Editing a minibinder against a bacterial VOC family protein

The starting design was a 93-residue minibinder that laid its second and third helices against a bacterial VOC family protein. Every structure and binding verdict here came from computation, and none from experiment.

Target sequence: MAIVNTAKITPFLWFEKDGREAAEYYTSIFPGSRILSDNGMVTNFELSGQRMAILTAGPHHPFNDAISFYVDCRDQEEVDRYWDRFIDDGGTESMCGWLQDRYGVRWQLIPQALIRLTNDPDPARAKRVVGAMLRMKRIVVRDLEQAYKDPS

Starting binder: PLSPVEQLERFLEWLKRMRERFPGNPEMAERFNLFIELLEELLAEARREERRGDDRDDRDRDGDRQHASNQAIRMMKHLLAKALDNHDESAAQ

Here is the predicted structure of the unmutated complex.
């Protein structure tokens, strides 16, 4: 029998230290999030409906760009809110909507407009939007829209 | 570990091979072509930066350029995949 609110597959992150504190941090950022349990080594939590776990177990392999958490941002306000939170709390900006948080975990904060504008059937407009995105750290929807409209 | 230039070179080669899988589909060929054009611009810039790095003592920027190239490649692949997977031709603009 399936257990309601329990995912069969759970991303399980290995942290050297402070895994409970990291889970509290993440659940304070995303709506519909909460700590589920913590036994001092494994912290189980939920981020906007996604089951998550952290193992606090000493020296580990560093996080890298091969795995990231993709955040589907509705609009610029959501991009800015999450981006500012991660960066102000010690994260590092990167390109094309990527960032590392203060623990080295990779996030992509991607507004729905990027996908919509790059799918435009006019190849010149799509090219300008992708070109603009390639020059950004935080994605700025207004600048994507400007690139979309301005043929130069 | 591949350098930023090597990463972009491999992605460019991959794009050209993927374009060959869509003969007779001009819309998809055009999408591959625009990504190829943008990638060639990025590659030219990365090659200029690599030569300037040999003449400069700012070694801290090499790691940032490697991550930036990887992230650009991942986003371009993602955008291309979304274009291929677009089954809703009425997608609102």
């Amino acid at each position: 029998m399936a257990i309601v609110n329990t995912a069969k597959i759970t991303p399980f992150l290995w942290f050297e230290k402070d895994g409970r504190e990291a889970a509290e941090y993440y659940t304070s950022i995303f709506p519909g999030s909460r700590i589920l349990s913590d036994n001092g080594m494994v912290t189980n939590f939920e981020l906007s409906g996604q089951r998550m776990a952290i193992l606090t177990a000493g020296p580990h392999h560093p996080f890298n760009d091969a795995i990231s958490f993709y955040v589907d941002c509705r609009d610029q306000e959501e991009v800015d809110r999450y981006w500012d939170r991660f960066i102000d709390d010690g994260g590092t900006e990167s390109m094309c909507g990527w960032l590392q948080d203060r623990y080295g975990v990779r996030w992509q904060l991607i507004p729905q407009a990027l996908i919509r504008l790059t799918n435009d059937p006019d190849p010149a407009r799509a090219k300008r939007v992708v070109g603009a995105m390639l020059r950004m750290k935080r994605i700025v929807v207004r600048d994507l829209e400007q690139a979309y409209k301005d043929p130069s | 570990p591949l350098s930023p230039v090597e990463q972009l070179e491999r992605f460019l080669e991959w794009l050209k091979r993927m374009r060959e899988r869509f003969p007779g589909n001009p819309e998809m060929a055009e999408r591959f072509n625009l990504f190829i054009e943008l990638l060639e611009e990025l590659l030219a810039e990365a090659r200029r930066e690599e030569r300037r790095g040999d003449d400069r003592d700012d070694r801290d920027r090499d790691g940032d350029r490697q991550h930036a190239s990887n992230q650009a490649i991942r986003m371009m692949k993602h955008l291309l995949a979304k274009a291929l997977d677009n089954h809703d031709e009425s997608a609102a603009q």

Binder helix 2 ran along the target helix carrying Pro123, Lys127, Val130 and Leu134. Helix 3 stretched from the target's Asp65 loop, across strand residues including Trp98 and Ile110, to Leu114 and Thr118. Each mutant was made from the best design so far, which I call the template. Edited residues always belong to the binder, and the partners they touched belong to the target.

The first mutant was His78Phe + Leu79Ile + Lys82Leu, all in helix 3. His78 had rested on target Tyr70, Leu79 on Leu114, Thr118 and Val130, and Lys82 on Ile115. Predicted affinity went down. No reliable pose emerged, so the cause was unclear, though a beta-branched isoleucine may have suited the helix less well than leucine.

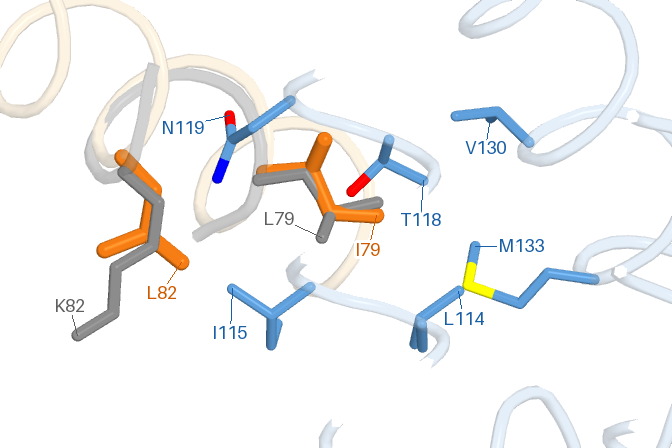
Leu79Ile and Lys82Leu near target Leu114, Ile115 and Thr118, with old side chains gray, new ones orange and target residues blue. Here and below, any dashes link polar atoms that lie close in one sampled model; a bond that most other predictions lack is treated as absent in the text.

In Leu38Tyr + Gln71Leu + Ala83Tyr, the old Leu38 had touched target Lys127, Val130 and Leu134. Gln71 had hydrogen-bonded to Ser94 and the Met95 backbone while lying against Trp98, and Ala83 had grazed Asn119. The predicted consequence was greatly weakened binding. The binder could not be placed with confidence; crowding by the tyrosines and lost hydrogen bonding were both plausible causes.

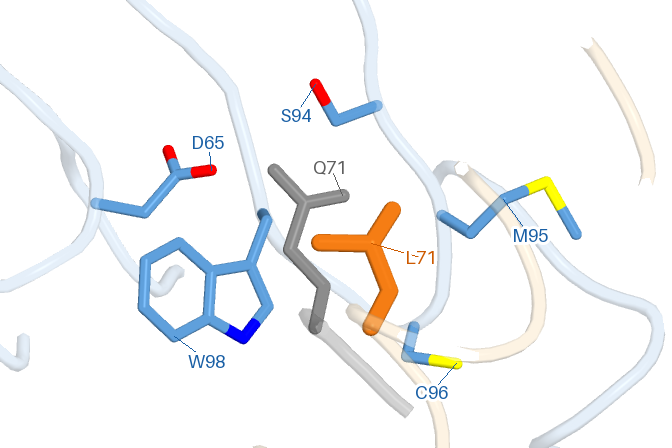
Gln71Leu beside target Ser94, Met95 and Trp98.

His67Glu + Gln71Met + Lys82Arg replaced the histidine bonded to target Asp65, the glutamine bonded to Ser94 and the lysine on Ile115. This change was predicted to hurt binding. There was no trustworthy structure to inspect, but a glutamate beside Asp65 could have brought charge repulsion.

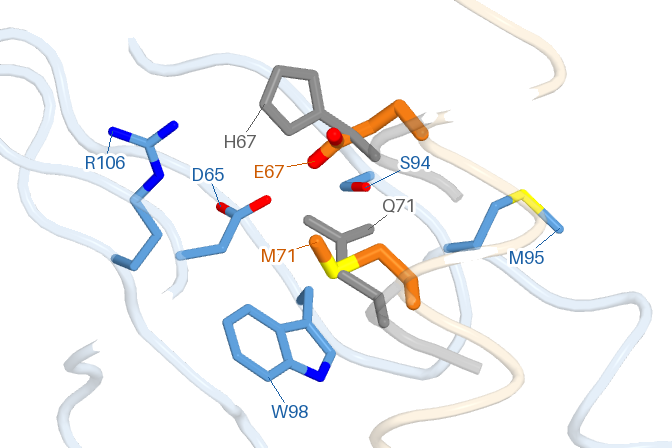
Gln71Met and His67Glu near target Asp65, Ser94 and Trp98.

Gln71His + Arg74Gln + Ala92Asn altered the same glutamine, an arginine that had touched target Trp98 and bonded to the Asp65 backbone, and an alanine with no stable partner. Modelled affinity improved, and this became the template. His71 hydrogen-bonded to Asp65 and Ser94, Gln74 bonded to Trp98, and both lay against that ring. Asn92 found no partner. Elsewhere, binder Asn86 gained a bond to Asn119 and Leu79 lost Val130. A better polar fit around Asp65 and Trp98 seemed likely, though no edit was tested alone.

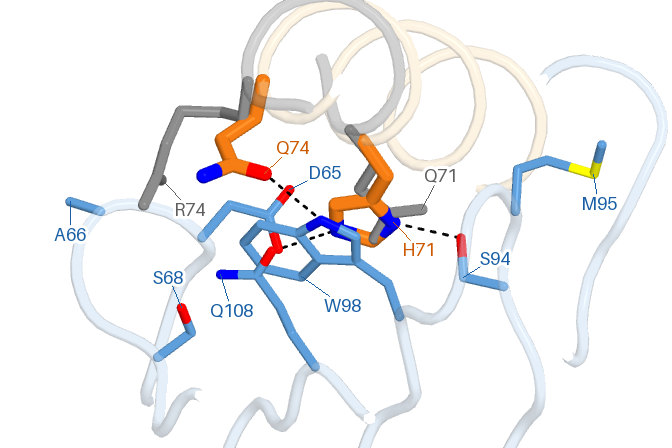
Gln71His and Arg74Gln with target Asp65, Ser94, Trp98 and Gln108.

Next came Glu30Lys + Phe35Pro + Lys82Val, at residues that had touched target Pro123, Val130 and Ile115, respectively. The computed effect on binding was negative. Lys30 and Pro35 held no lasting contacts, and Val82 only brushed Ile115 and Asn119. Binder Arg31 also lost its bonds to the target backbone, and Leu38 lost Leu134, suggesting that proline had disturbed helix 2.

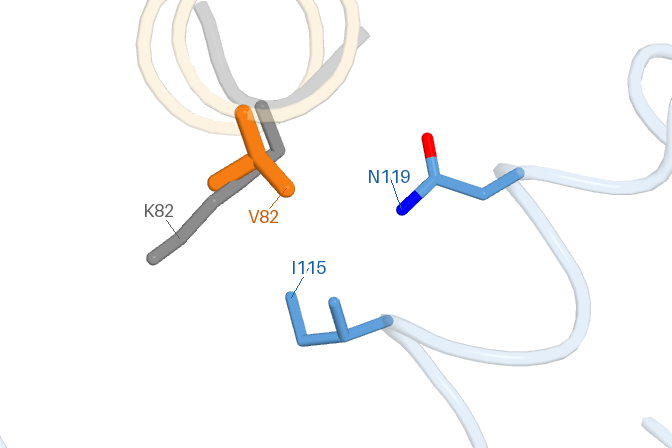
Lys82Val beside target Ile115 and Asn119.

Arg31Leu + Leu34Thr + Met75Leu involved both helices. Arg31 had bonded to the backbone of target Thr118 and Asp120, Leu34 had covered Pro123, Ala126 and Lys127, and Met75 had sat among Cys96, Ile110 and Met133. The predicted outcome was a large loss of binding, with no dependable pose. Leucine could not supply arginine's side-chain hydrogen bonds, and it may have fitted poorly where flexible methionine had been.

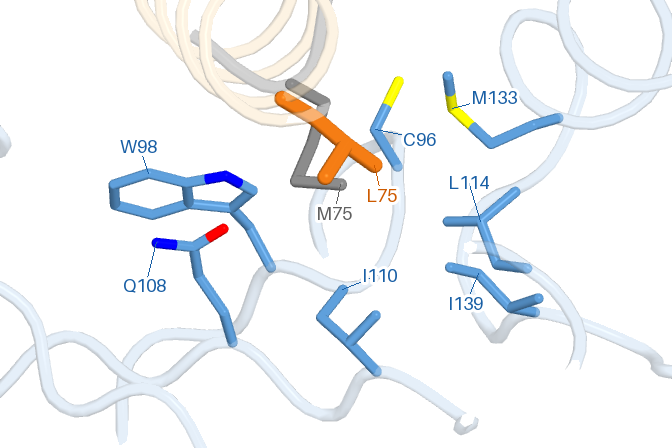
Met75Leu among target Cys96, Ile110 and Met133.

Leu34Met + Leu42Phe + Leu79Trp exchanged the leucine by target Lys127, the one on Leu134, and the one against Leu114, Thr118 and Met133. Predicted affinity fell sharply. The modelled complex was too uncertain to read, but the aromatic rings may have been too bulky for spaces that had held leucine.

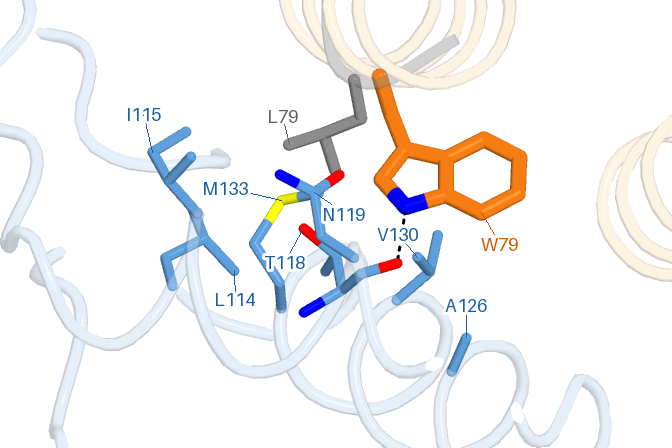
Leu79Trp near target Leu114, Thr118 and Met133.

Before Phe35Tyr + Ala72Gln + His87Tyr, Phe35 had leaned on target Val130, Ala72 had hardly reached Cys96 and Leu134, and His87 had lacked a regular partner. The consequence was stronger predicted binding, and these edits joined the template. Gln72 lay against Cys96 and Leu134 and bonded to the Leu134 backbone, while Tyr35 kept Val130 and Tyr87 stayed free. Binder Gln74 gained a bond to Gln108, the Ala83 backbone replaced Asn86 as partner to Asn119, and Ala68 lost its packing on Met95. Glutamine's longer reach was a plausible contributor, although the edits arrived together.

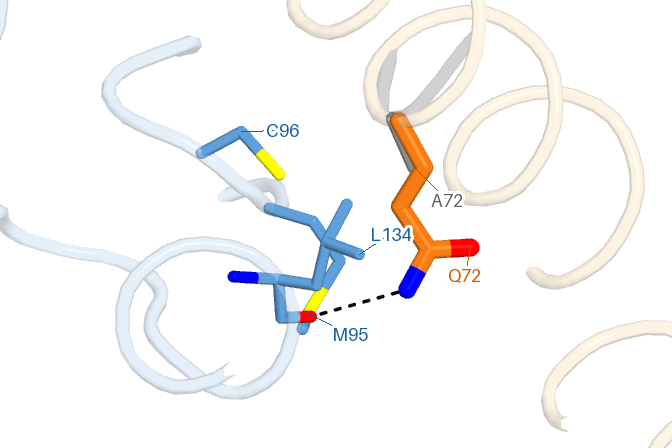
Ala72Gln beside target Met95, Cys96 and Leu134.

Arg31Thr + Glu45Asp + Ala68Pro replaced the arginine bonded to target Thr118 and Asp120, a glutamate without stable contacts, and an alanine skimming Ser94 and Met95. The change hurt modelled binding. Thr31 and Asp45 engaged nothing consistently, and Pro68 touched as lightly as alanine had. The bonds from binder His67 to Asp65 and Ala83 to Asn119 also disappeared. Threonine was probably too short to stand in for arginine, and proline may have strained helix 3.

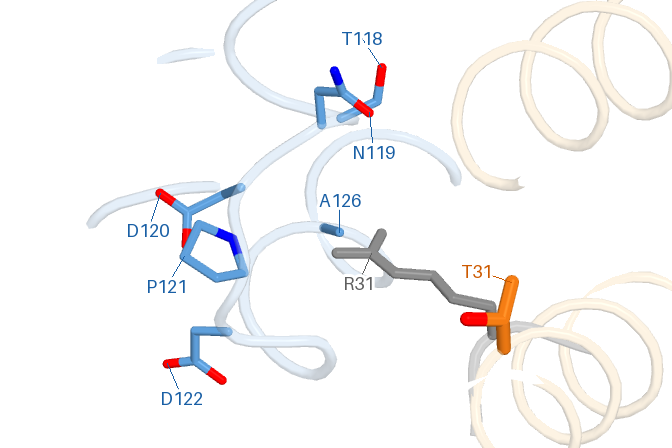
Arg31Thr near target Thr118, Asn119 and Asp120.

Leu38Phe + Met75Leu + Met76Leu traded hydrophobic side chains for others. Leu38 had contacted target Lys127, Val130, Gly131 and Leu134, Met75 the patch around Ile110, and Met76 Leu134. The predicted effect on binding was strongly negative. No convincing pose was found, but the result suggested that side-chain shape mattered here as well as hydrophobicity.

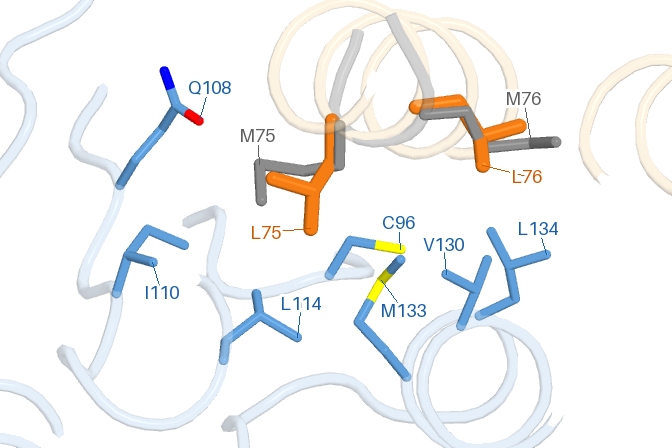
Met75Leu and Met76Leu with target Cys96, Ile110, Met133 and Leu134.

In Glu27Arg + Leu34Gly + Arg56Glu, only the old Leu34 had made steady contacts, with target Pro123 and Lys127. Computed affinity improved, making this the new template. Arg27 bonded to the Pro121 backbone and lay against Pro123, Gly34 just grazed Lys127, and Glu56, in a loop, had no partner. Arginine's reach into the target loop may have outweighed the lost leucine packing; whether glycine itself helped remained unknown.

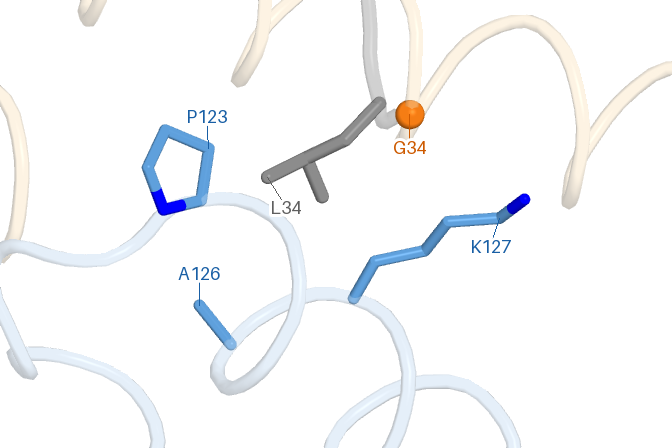
Leu34Gly beside target Pro123, Ala126 and Lys127.

Arg27Ile + Arg31Met + Gln72Tyr changed side chains that had bonded to the target backbone: Arg27 at Pro121, Arg31 at Thr118 and Asp120, and Gln72 at Leu134. The outcome was a predicted loss of binding. Ile27 still touched Pro123, Met31 barely did, and Tyr72 lay on Met95, Cys96 and Leu134, but those hydrogen bonds were gone. Gains elsewhere, including a bond from binder Tyr87 to the Pro121 backbone, apparently did not compensate.

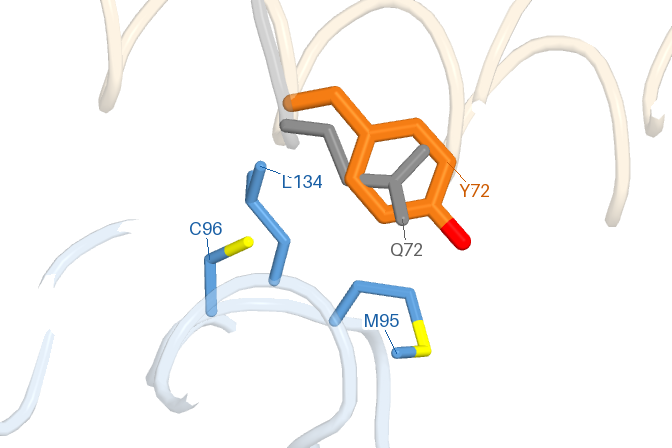
Gln72Tyr beside target Met95, Cys96 and Leu134.

Glu30Gln + Tyr35Thr + Glu37Gln stayed within helix 2, where Glu30 had touched target Pro123, Tyr35 had covered Val130 and Glu37 had formed a salt bridge with Lys127. Predicted affinity dropped. Gln30 kept its contact, Thr35 lost Val130, and Gln37 held Lys127 through packing and a hydrogen bond. Binder Arg31 lost its bond to Asp120, as did Ala83 to Asn119. Removing the ring and the charge pair could both have contributed.

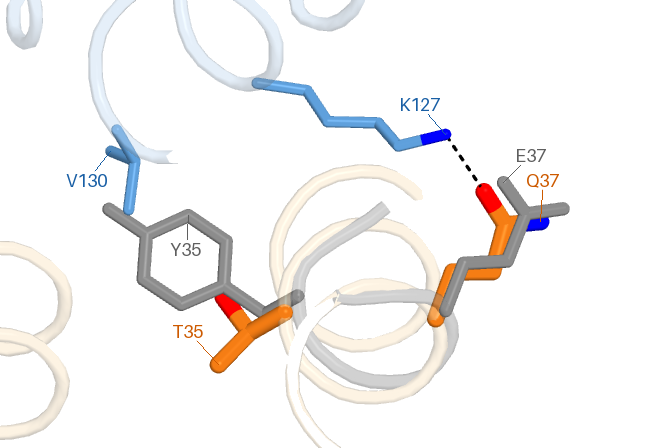
Glu37Gln and Tyr35Thr with target Lys127 and Val130.

With Gly34Ser + His67Asn + Asn70Asp, the old glycine had skimmed target Lys127, while binder His67 and Asn70 had both bonded to Asp65. The modelled consequence was weakened binding. Ser34 settled against Lys127, but Asn67 scarcely reached Asp65 and Ser94, and Asp70 put a negative charge close to Asp65. Repulsion and lost hydrogen bonds were the likely costs.

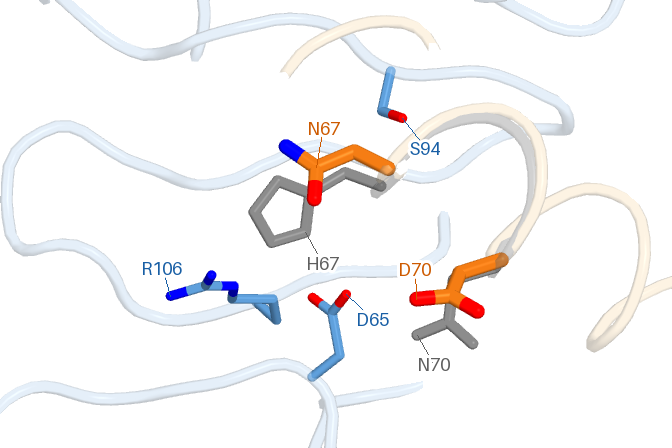
His67Asn and Asn70Asp near target Asp65, Ser94 and Arg106.

Leu42Ile + Gln74Asn + Leu79Phe followed. Leu42 had touched target Leu134, Gln74 had bonded to Trp98 and Gln108, and Leu79 had rested on Leu114 and Thr118. The change was predicted to hurt binding badly. Ile42 kept Leu134, Asn74 bonded to Gln108 but no longer to Trp98, and Phe79 added Val130 and Met133. Meanwhile, binder Gln72, His78 and Ala83 lost target Met95, Tyr70 and Asn119, respectively. The larger ring may have displaced helix 3, though the contacts only partly explained so large a drop.

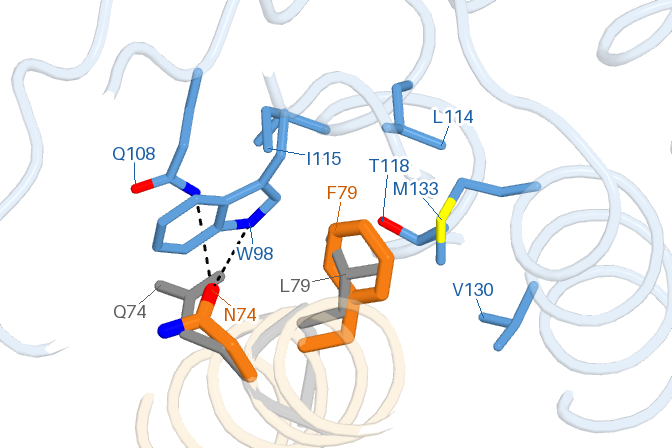
Leu79Phe and Gln74Asn with target Trp98, Gln108, Leu114 and Thr118.

Tyr35Phe + Glu37Val + Leu38Phe altered the ring on target Val130, the salt bridge to Lys127 and the leucine over Gly131. Expected affinity was much weaker. Both phenylalanines kept their predecessors' partners, but Val37 made no lasting contact and binder Leu42 lost Leu134. Since Phe35 had served in earlier templates, the missing salt bridge and the bulk at position 38 were likelier causes.

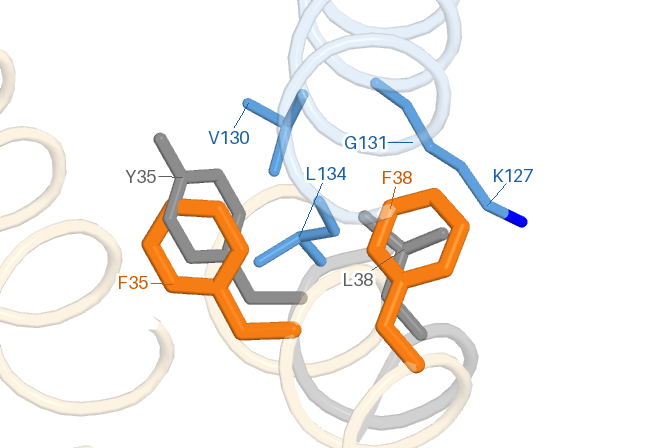
Leu38Phe and Tyr35Phe along target Lys127, Val130, Gly131 and Leu134.

Arg31Tyr + His67Thr + Met75Glu replaced the partners of target Thr118 and Asp120, of Asp65, and of the Ile110 patch, respectively. The computed effect on binding was severely negative. Tyr31 bonded to the Asp120 backbone and touched Ala126 but missed Thr118, and Thr67 merely brushed Ser94. Glu75 kept Cys96 and Met133, lost Ile110 and bonded to Gln108, while binder Gln74 swapped its Trp98 and Gln108 bonds for the Asp65 backbone. Placing a charge in that greasy patch was probably part of the penalty.

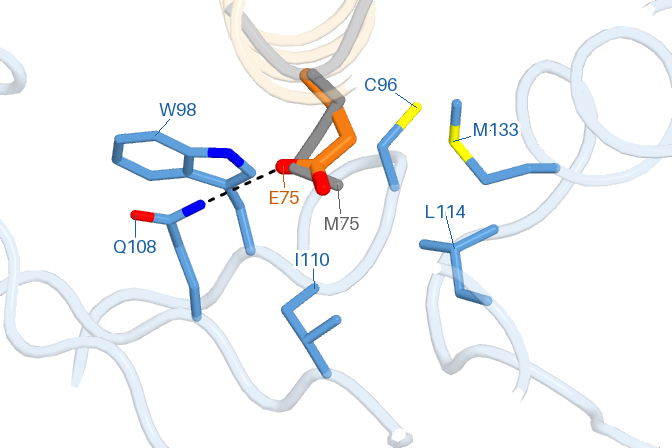
Met75Glu among target Cys96, Gln108, Ile110 and Met133.

In Tyr35Arg + Leu38Tyr + Asn86Glu, the old Tyr35 and Leu38 had covered the target helix around Val130, and Asn86 had lightly touched Asn119. The predicted outcome was a large loss of binding. With no credible pose, I could only infer that added charge and bulk suited this hydrophobic face poorly.

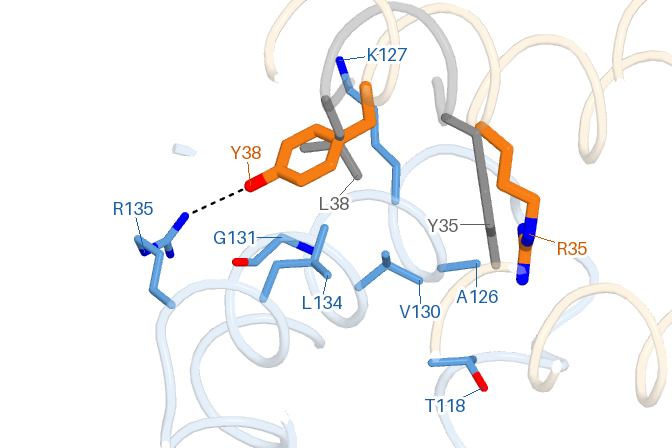
Leu38Tyr and Tyr35Arg near target Lys127, Val130, Gly131 and Leu134.

The best design overall carried Glu27Arg + Leu34Gly + Phe35Tyr + Arg56Glu + Gln71His + Ala72Gln + Arg74Gln + His87Tyr + Ala92Asn. It was predicted to bind far better than the starting design, with a confidently modelled interface.

Its sequence: PLSPVEQLERFLEWLKRMRERFPGNPRMAERFNGYIELLEELLAEARREERRGDDEDDRDRDGDRQHASNHQIQMMKHLLAKALDNYDESANQ

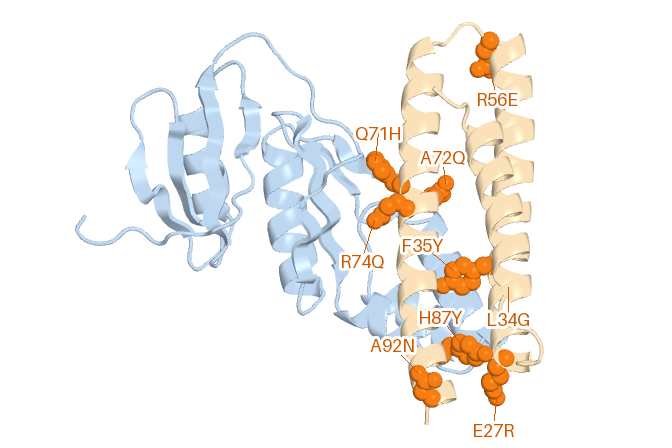
The whole final complex, with the target pale blue, the binder pale orange and side chains that differ from the start as orange spheres.

Taken together, the predictions favored a closely fitted hydrophobic center. That meant an aromatic ring at binder position 35 over target Val130, leucines at 38 and 42 along the same helix, Met75 against Cys96, Ile110 and Met133, Met76 on Leu134, and Leu79 against Leu114 and Thr118. Binder His78 added packing on target Tyr70.

Around that center, they favored polar side chains long enough to reach specific partners: arginines at 27 and 31 for the target backbone from Thr118 to Pro121, Glu37 for Lys127, Gln72 for the Leu134 backbone, and Gln74 for Trp98 and Gln108. Target Asp65 was best served by the hydrogen-bond donors His67, Asn70 and His71.

They disfavored acids near target Asp65 or at binder position 75, aromatic rings at 38, 42 or 79, leucine at 75, prolines in the contacting helices, and every tested replacement of Arg31. Because each mutant combined several edits, these preferences remained inferences, firmest where different mutants agreed, as at positions 31, 38, 75 and 79.